A minibinder against a Streptomyces ECF sigma factor

The surface covered by this binder is largely helical, with leucine and alanine side chains lying among threonines and arginines. It belongs to an ECF subfamily RNA polymerase sigma factor from Streptomyces. Nothing described here comes from a measurement, as structures and outcomes alike are computed.

Target sequence: MRRRLERGEAAALAELYDRFASLAYGIAQRVLSDEDATARVTREVFGRIWATPDSFDPEQGPMRSWIADEAHRLAVARLRRREGTGAGSAERIRTASTLARADYIVTAMPAPLREALELARGGRTDYREVARELGISDAEARRRLRLGLQLLSSAATYPDGGADDVRREHRG

Starting binder: PSPVEQLIDKLVGPSNADIDEVLSLMREIKSDEKGKGAFLVLAFYAVAVFSGDNKEKVKEVINE

Predicted structure:
Amino acid sequence: MRRRLERGEAAALAELYDRFASLAYGIAQRVLSDEDATARVTREVFGRIWATPDSFDPEQGPMRSWIADEAHRLAVARLRRREGTGAGSAERIRTASTLARADYIVTAMPAPLREALELARGGRTDYREVARELGISDAEARRRLRLGLQLLSSAATYPDGGADDVRREHRG
Amino acid sequence: PSPVEQLIDKLVGPSNADIDEVLSLMREIKSDEKGKGAFLVLAFYAVAVFSGDNKEKVKEVINE
Repeated sequence: MRRRLERGEAAALAELYDRFASLAYGIAQRVLSDEDATARVTREVFGRIWATPDSFDPEQGPMRSWIADEAHRLAVARLRRREGTGAGSAERIRTASTLARADYIVTAMPAPLREALELARGGRTDYREVARELGISDAEARRRLRLGLQLLSSAATYPDGGADDVRREHRG
Repeated sequence: PSPVEQLIDKLVGPSNADIDEVLSLMREIKSDEKGKGAFLVLAFYAVAVFSGDNKEKVKEVINE
């Protein structure tokens, strides 16, 4: 993929856009809510890929993860500019960033954990109901919900601008 | 176990078993600056898990 982008293959960018634009949009929308700003962040993610294809490193992980991180970072930067330094702005930015990161982690976690958490959020609140809907034991449903909540809570506890889970040094 | 781990155990256990303990844990986590992110995630899950008067009690802690 990166070599095709470095050669200026527009089809390579179109393939990435087709696969990942909705991911980038969903992340930006969770942070910004504003449809125009969300669309601009989405385009900016892919504009950066096109302009500097070496800005992403396939050794750091899947292209999906890079796009999600970039969308999140760009959206938070825009939110900071809009909020300025007014009273409570830092807390509102932190809240929006934490919830958007939590949503990304739900989409990236192992499917059994995600399925269990999504059923519980959708009104299947008792782990016994989750077990029946998934065709698994009560103990296994509890285990999946526990592990999913542990993963979300750990990831949400450490989201700041300088201490990412991968110690990312590029500022892309 | 940490307050976060204790709250997770309560939320994935039998519904309504320890509502007062759940609310106490939520307040403890909310009061810790390092726990604010975990509080947000677990509080929104707790709202989804509880019903009736217990749901309203959870919402009150969120809004405190």

The binder has 64 residues, and every higher residue number below belongs to the target. From binder helix 1, Ile8 rests against Arg146, Leu149 and Gln150, Asp9 forms a salt bridge with Arg146, and Val12 meets Leu145 and Arg146. From helix 3, Ala38 contacts Ser153, Leu40 covers Thr95, Thr98 and Leu99, Val41 meets Leu152, Leu42 meets Leu149, and Tyr45 spans Ala120 and Leu149. Each step is made from and compared with the reference, the best design so far, which is initially the starting binder.

Step 1, Val12→Glu + Lys34→Thr + Phe44→Trp + Tyr45→Leu, sharply decreases predicted affinity. The model cannot place the variant reliably, so its contacts are unknown. Lys34 and Phe44 only graze the target in the reference, which makes a charge beside Leu145 and the loss of the Tyr45 ring the likelier causes.

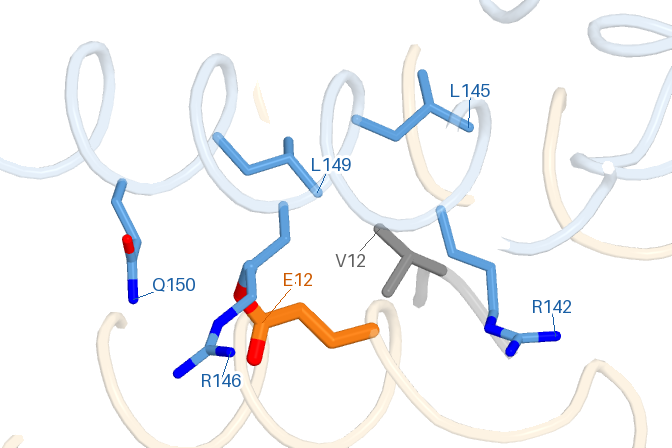
Val12→Glu beside target Arg142, Leu145 and Arg146, with the old side chain gray, the new one orange and target residues blue. Only one of the repeated predictions is pictured each time, with dashes for its possible hydrogen bonds; the text goes by what most predictions agree on, which may be fewer bonds.

In step 2, Ile8→Ser + Val12→Phe + Leu40→Thr + Ala48→Trp is predicted to be very damaging, and no dependable complex emerges. Two well-packed hydrophobic residues become smaller and polar, while large rings arrive near target Leu145 and Ala120. Lost packing and crowding are both plausible.

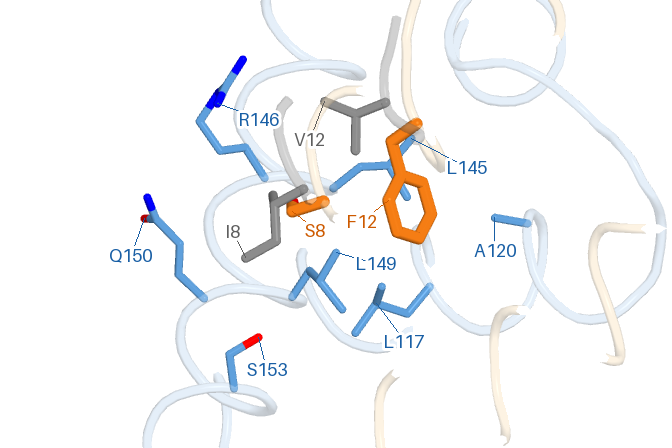
Val12→Phe and Ile8→Ser near target Leu145, Arg146, Leu149 and Gln150.

Step 3, Glu5→Arg + Asp9→Phe + Phe44→Val + Ala48→Asp, is less likely to bind, by the model. Phe9 leans on Arg146 but cannot pair with its charge, and the Val12 backbone hydrogen bond moves from Arg142 to Arg146. The other new side chains make only glancing contacts, so the lost salt bridge is a reasonable suspect.

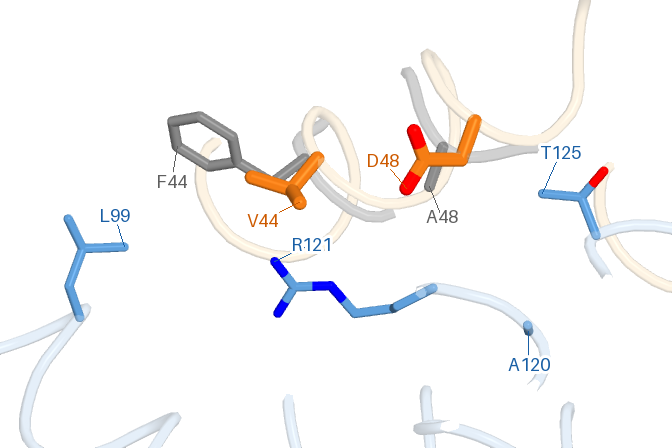
Ala48→Asp and Phe44→Val with target Leu99, Ala120, Arg121 and Thr125.

With Ile8→Met + Ala48→Val in step 4, predicted affinity falls steeply and the binder's position becomes uncertain. Both mutations preserve hydrophobicity, which points to shape. Flexible methionine may fit against Leu149 less well than branched isoleucine, or valine may sit awkwardly in the helix opposite Ala120.

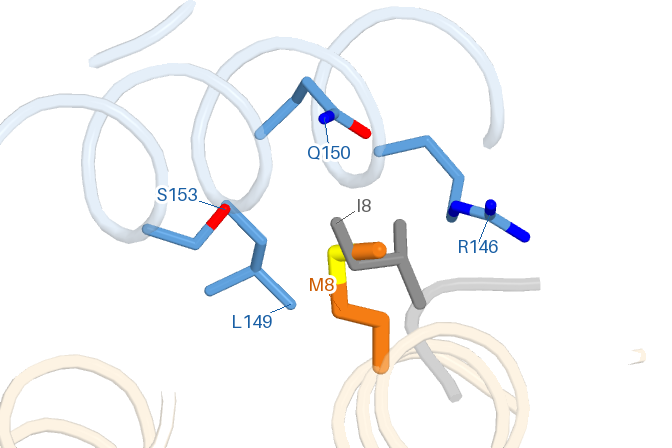
Ile8→Met among target Arg146, Leu149, Gln150 and Ser153.

Step 5, Glu5→Lys + Leu40→Ala, is also predicted to be strongly damaging, and yields no reliable structure. Glu5 has no steady partner in the reference, whereas Leu40 covers Thr95, Thr98 and Leu99. Alanine is probably too short for that patch, although the charge reversal may contribute.

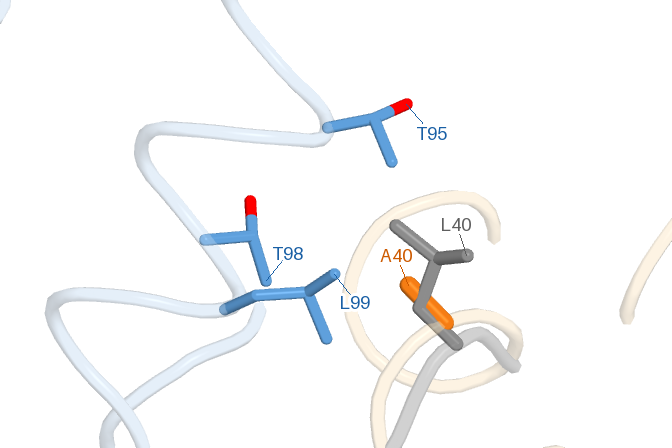
Leu40→Ala opposite target Thr95, Thr98 and Leu99.

The model finds step 6, Glu5→Lys + Ser15→Glu + Tyr45→Val + Ala48→Leu, far less likely to bind and settles on no arrangement for it. Of the residues replaced, only Tyr45 is firmly engaged in the reference. Valine presumably lacks the reach to span Ala120 and Leu149.

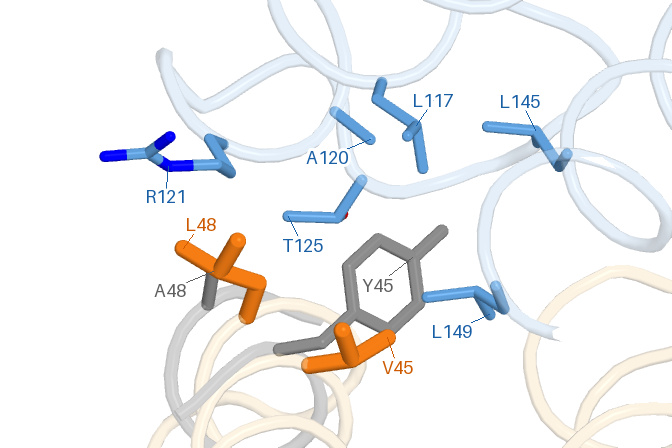
Tyr45→Val and Ala48→Leu, laid onto the reference pose, near target Ala120, Arg121 and Leu149.

Predicted affinity decreases in step 7, Val12→Leu + Leu42→His, and the new contacts cannot be assigned. Histidine puts a polar ring where leucine meets target Leu149, a likely mismatch. Leucine at position 12 also branches differently from valine, which may alter the fit against Leu145.

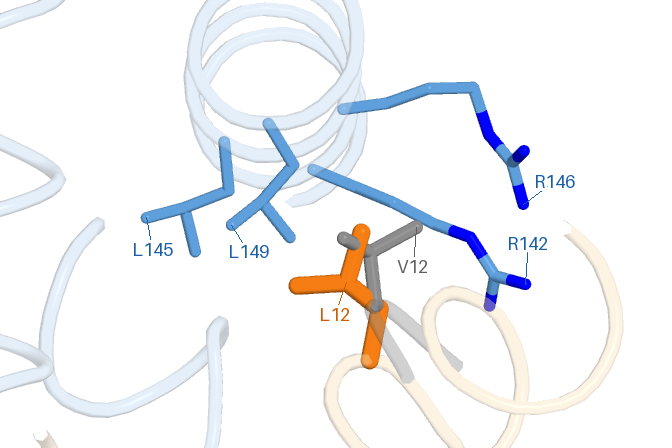
Val12→Leu beside target Arg142, Leu145, Arg146 and Leu149.

Step 8, Glu5→Asp + Asp9→Asn, is predicted to be tolerated, with essentially no change, and is not carried forward. Asp5 just brushes Gln150, and Asn9 replaces the salt bridge to Arg146 with a hydrogen bond. Together with step 3, this suggests that the arginine is suited by a polar partner, which need not be charged.

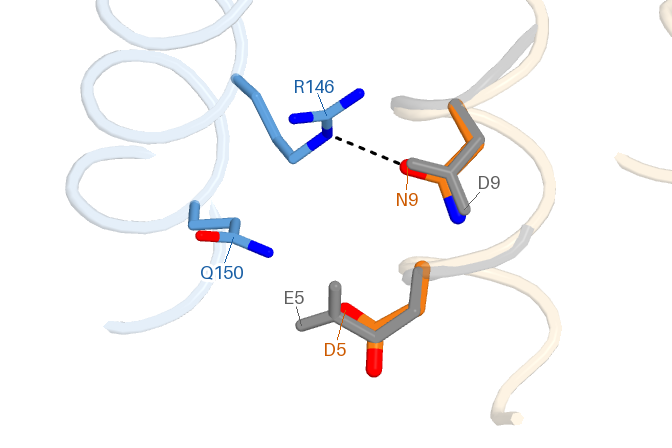
Asp9→Asn and Glu5→Asp with target Arg146 and Gln150.

In step 9, Asp9→Trp + Gly13→Phe + Gly37→Leu + Tyr45→Leu greatly decreases predicted affinity, leaving the complex undefined. The variant gives up both the polar partner of Arg146 and the Tyr45 ring. It also adds bulk where glycines lie close to the target, Gly13 near Tyr127 and Arg142 and Gly37 near Thr98 and Ala156. Any of these changes could be responsible.

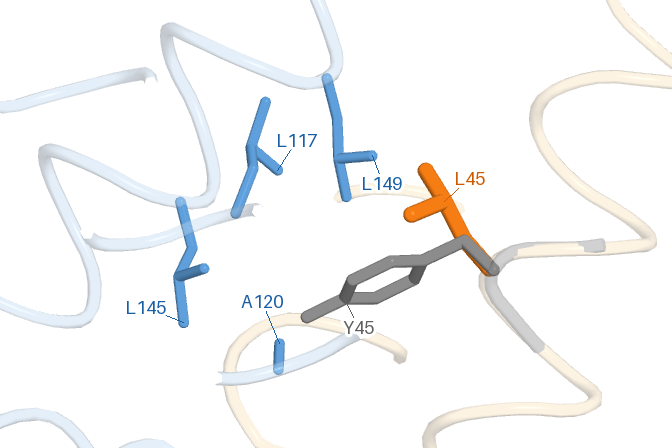
Tyr45→Leu, laid onto the reference pose, with target Leu117, Ala120, Leu145 and Leu149.

Step 10, Val12→Ile + Gly35→Leu, is predicted to be advantageous and becomes the reference. Ile12 retains the packing against Leu145 and Arg146, while its backbone now hydrogen bonds to that of Tyr127 instead of to Arg142. Binder Ser15 gains packing and a backbone hydrogen bond with Asp126, and Tyr45 reaches Leu117. Isoleucine keeps the β-branch of valine and may seat this end of helix 1 better against the target loop. Leu35 makes no lasting contact, but an effect on the binder's own loop cannot be excluded.

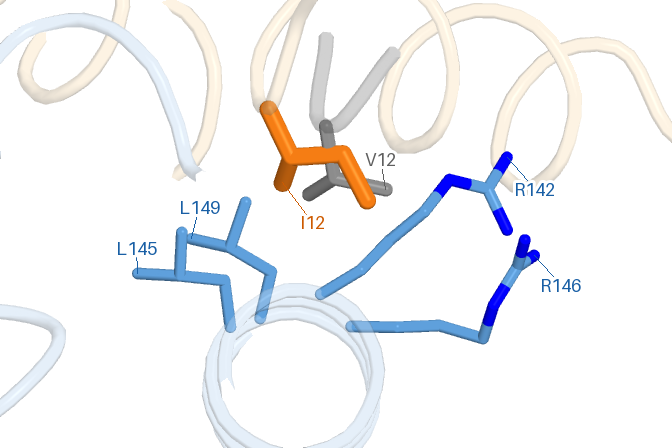
Val12→Ile against target Arg142, Leu145, Arg146 and Leu149.

Step 11, Ala38→Leu + Phe44→Tyr, is much less likely to bind, by the model, which offers no trustworthy placement. In the reference, Ala38 lies against Ser153 and Phe44 now lies against Leu99. Leucine may be too large for the first site, or the added hydroxyl may be unsuited to the second.

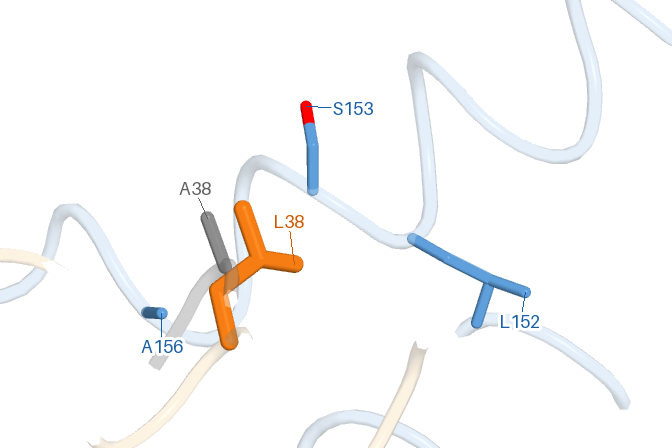
Ala38→Leu facing target Leu152, Ser153 and Ala156.

In step 12, Ala38→Leu + Phe44→Val + Ala48→Glu + Val49→Ile brings a large decrease in predicted affinity. Leu38 contacts Ala156 as well as Ser153, but binder Leu42 leaves Leu149. Val44 loses Leu99, which Leu40 picks up, Glu48 stays against Arg121, and Ile49 has only a loose hold on Ala120 and Thr125. Bulk at position 38 may be levering helix 3 away, although both steps that test it also change position 44.

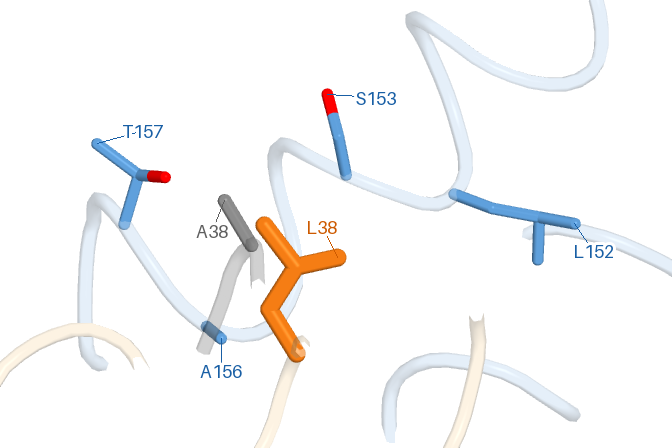
Ala38→Leu with target Leu152, Ser153, Ala156 and Thr157.

Step 13, Pro14→Val + Ser15→Asn + Gly37→Leu + Val49→Thr, is predicted to be severely damaging, with no clear bound structure. It alters the binder loop that meets Asp126 and adds polarity where Val49 rests on Ala120 and Thr125. As in step 9, leucine at position 37 may find too little room near Thr98 and Ala156.

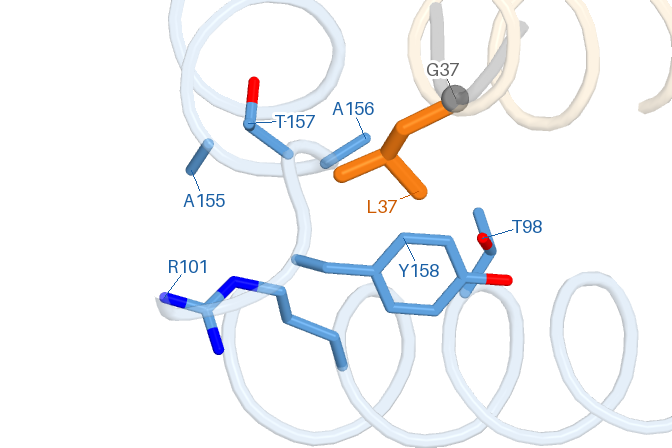
Gly37→Leu, laid onto the reference pose, near target Thr98, Arg101 and Ala156.

With Val41→Arg + Ala48→Val in step 14, predicted affinity decreases. Arg41 keeps the contact with Leu152, reaches Ile105 and hydrogen bonds to the backbone of Leu152, Ser153 and Ala155, while Val48 remains against Arg121. Elsewhere, binder Ile12 loses its packing with Arg146. The new bonds may not repay the cost of taking a charged group out of water into a partly hydrophobic site.

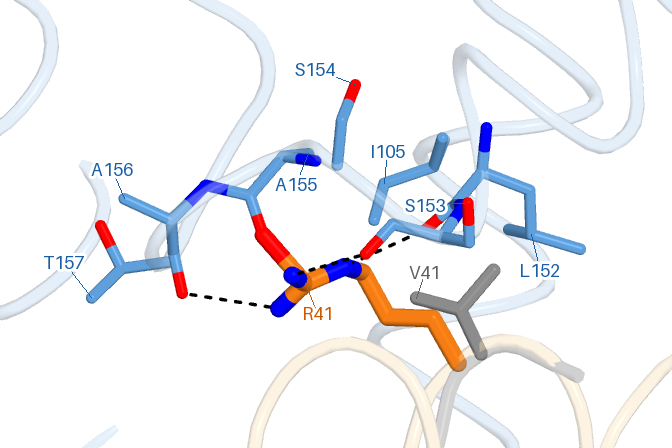
Val41→Arg, with the old binder laid onto the new pose, near target Ile105, Leu152, Ser153 and Ala155.

With Pro14→His + Phe44→His in step 15, predicted affinity increases, and both mutations enter the reference. Where proline only skims the target loop, His14 lies against Thr125 and Asp126, and Ser15 exchanges its backbone hydrogen bond to Asp126 for another with the same residue. His44 keeps a ring on Leu99, and its greater polarity may suit a partly exposed site. Either mutation could account for the gain, which comes even though Tyr45 loses Leu117 and Val49 loses Thr125.

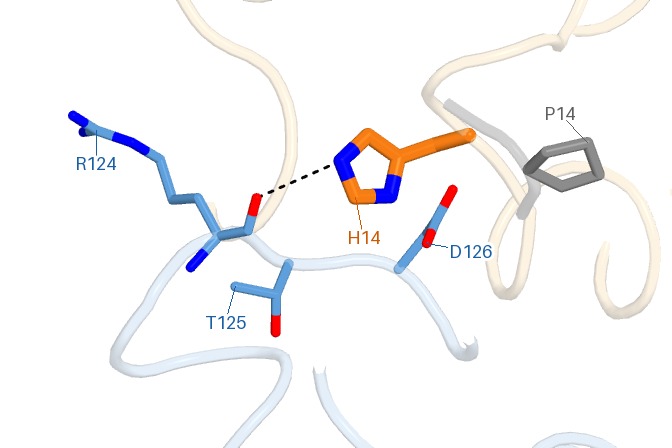
Pro14→His, with the old binder laid onto the new pose, beside target Arg124, Thr125 and Asp126.

Step 16, Ile12→Val + His14→Pro + Leu40→Ile + Ala48→Lys, is more likely to bind, by the model, and becomes the reference. Positions 12 and 14 return to their starting residues, and the hydrogen bonds to Tyr127 and Asp126 disappear. Ile40, however, adds Arg94 and Leu99 to the contacts with Thr95 and Thr98. Binder Lys36 settles against Arg94, and Tyr45 shifts from Arg121 to Ala120 and Thr125. Lys48 keeps the contact with Arg121 despite their like charges, perhaps through its aliphatic stem. Better seating of helix 3 appears to outweigh the losses at the loop.

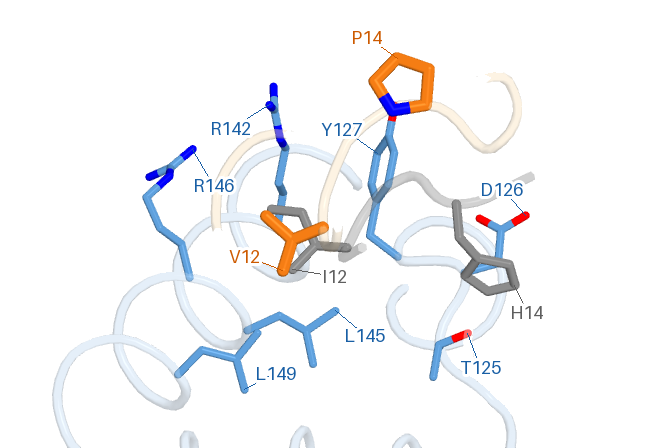
Ile12→Val and His14→Pro near target Asp126, Tyr127, Arg142 and Leu145.

Step 17, Val4→Leu + Leu35→Tyr + Lys36→Ile + Leu42→Arg, is predicted to be highly damaging, and the binder cannot be positioned with certainty. Val4 and Leu35 are peripheral in the reference. More probable causes are the removal of the salt bridge from Lys36 to target Glu91 and the introduction of a charge opposite Leu149.

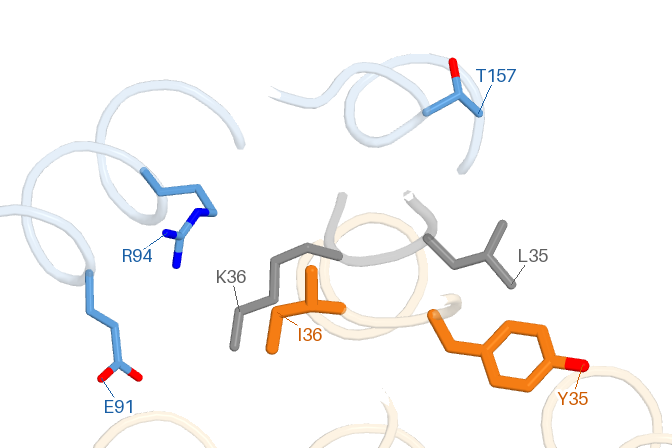
Lys36→Ile and Leu35→Tyr with target Glu91, Arg94 and Thr157.

The best design of the series is that of step 16, which differs from the start by Gly35→Leu + Leu40→Ile + Phe44→His + Ala48→Lys. Its predicted affinity is far higher than that of the start, and its interface is modelled with confidence.

Final binder: PSPVEQLIDKLVGPSNADIDEVLSLMREIKSDEKLKGAFIVLAHYAVKVFSGDNKEKVKEVINE

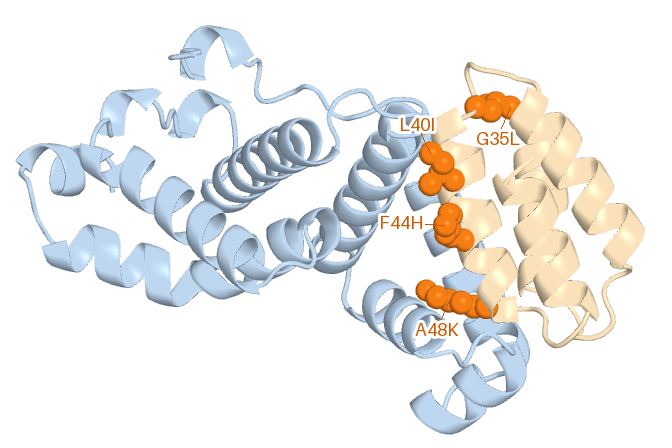
The whole final complex, with the target pale blue, the binder pale orange and side chains that differ from the start as orange spheres.

The predictions favor a binder that covers the target's leucines with closely fitted hydrophobic groups, though each preference is inferred from mutations made in combination. On binder helix 1, this means isoleucine at position 8 and valine or isoleucine at 12, with aspartate or asparagine at 9 to meet Arg146. On helix 3, it means isoleucine or leucine at 40 over Thr95, Thr98 and Leu99, valine at 41 against Leu152, and leucine at 42 and tyrosine at 45 against Leu149. Around this core, the best design sets His44 against Leu99, Lys48 against Arg121 and Val49 against Thr125, with salt bridges from Glu33 to Arg94 and from Lys36 to Glu91.

The predictions disfavor variants that shorten positions 40 or 45, add bulk at 37 or 38, or place polar or charged groups at 8, 12, 41 or 42. Extra hydrogen bonds are no guarantee of higher predicted affinity on this surface, where the fit of the hydrophobic side chains appears to matter more.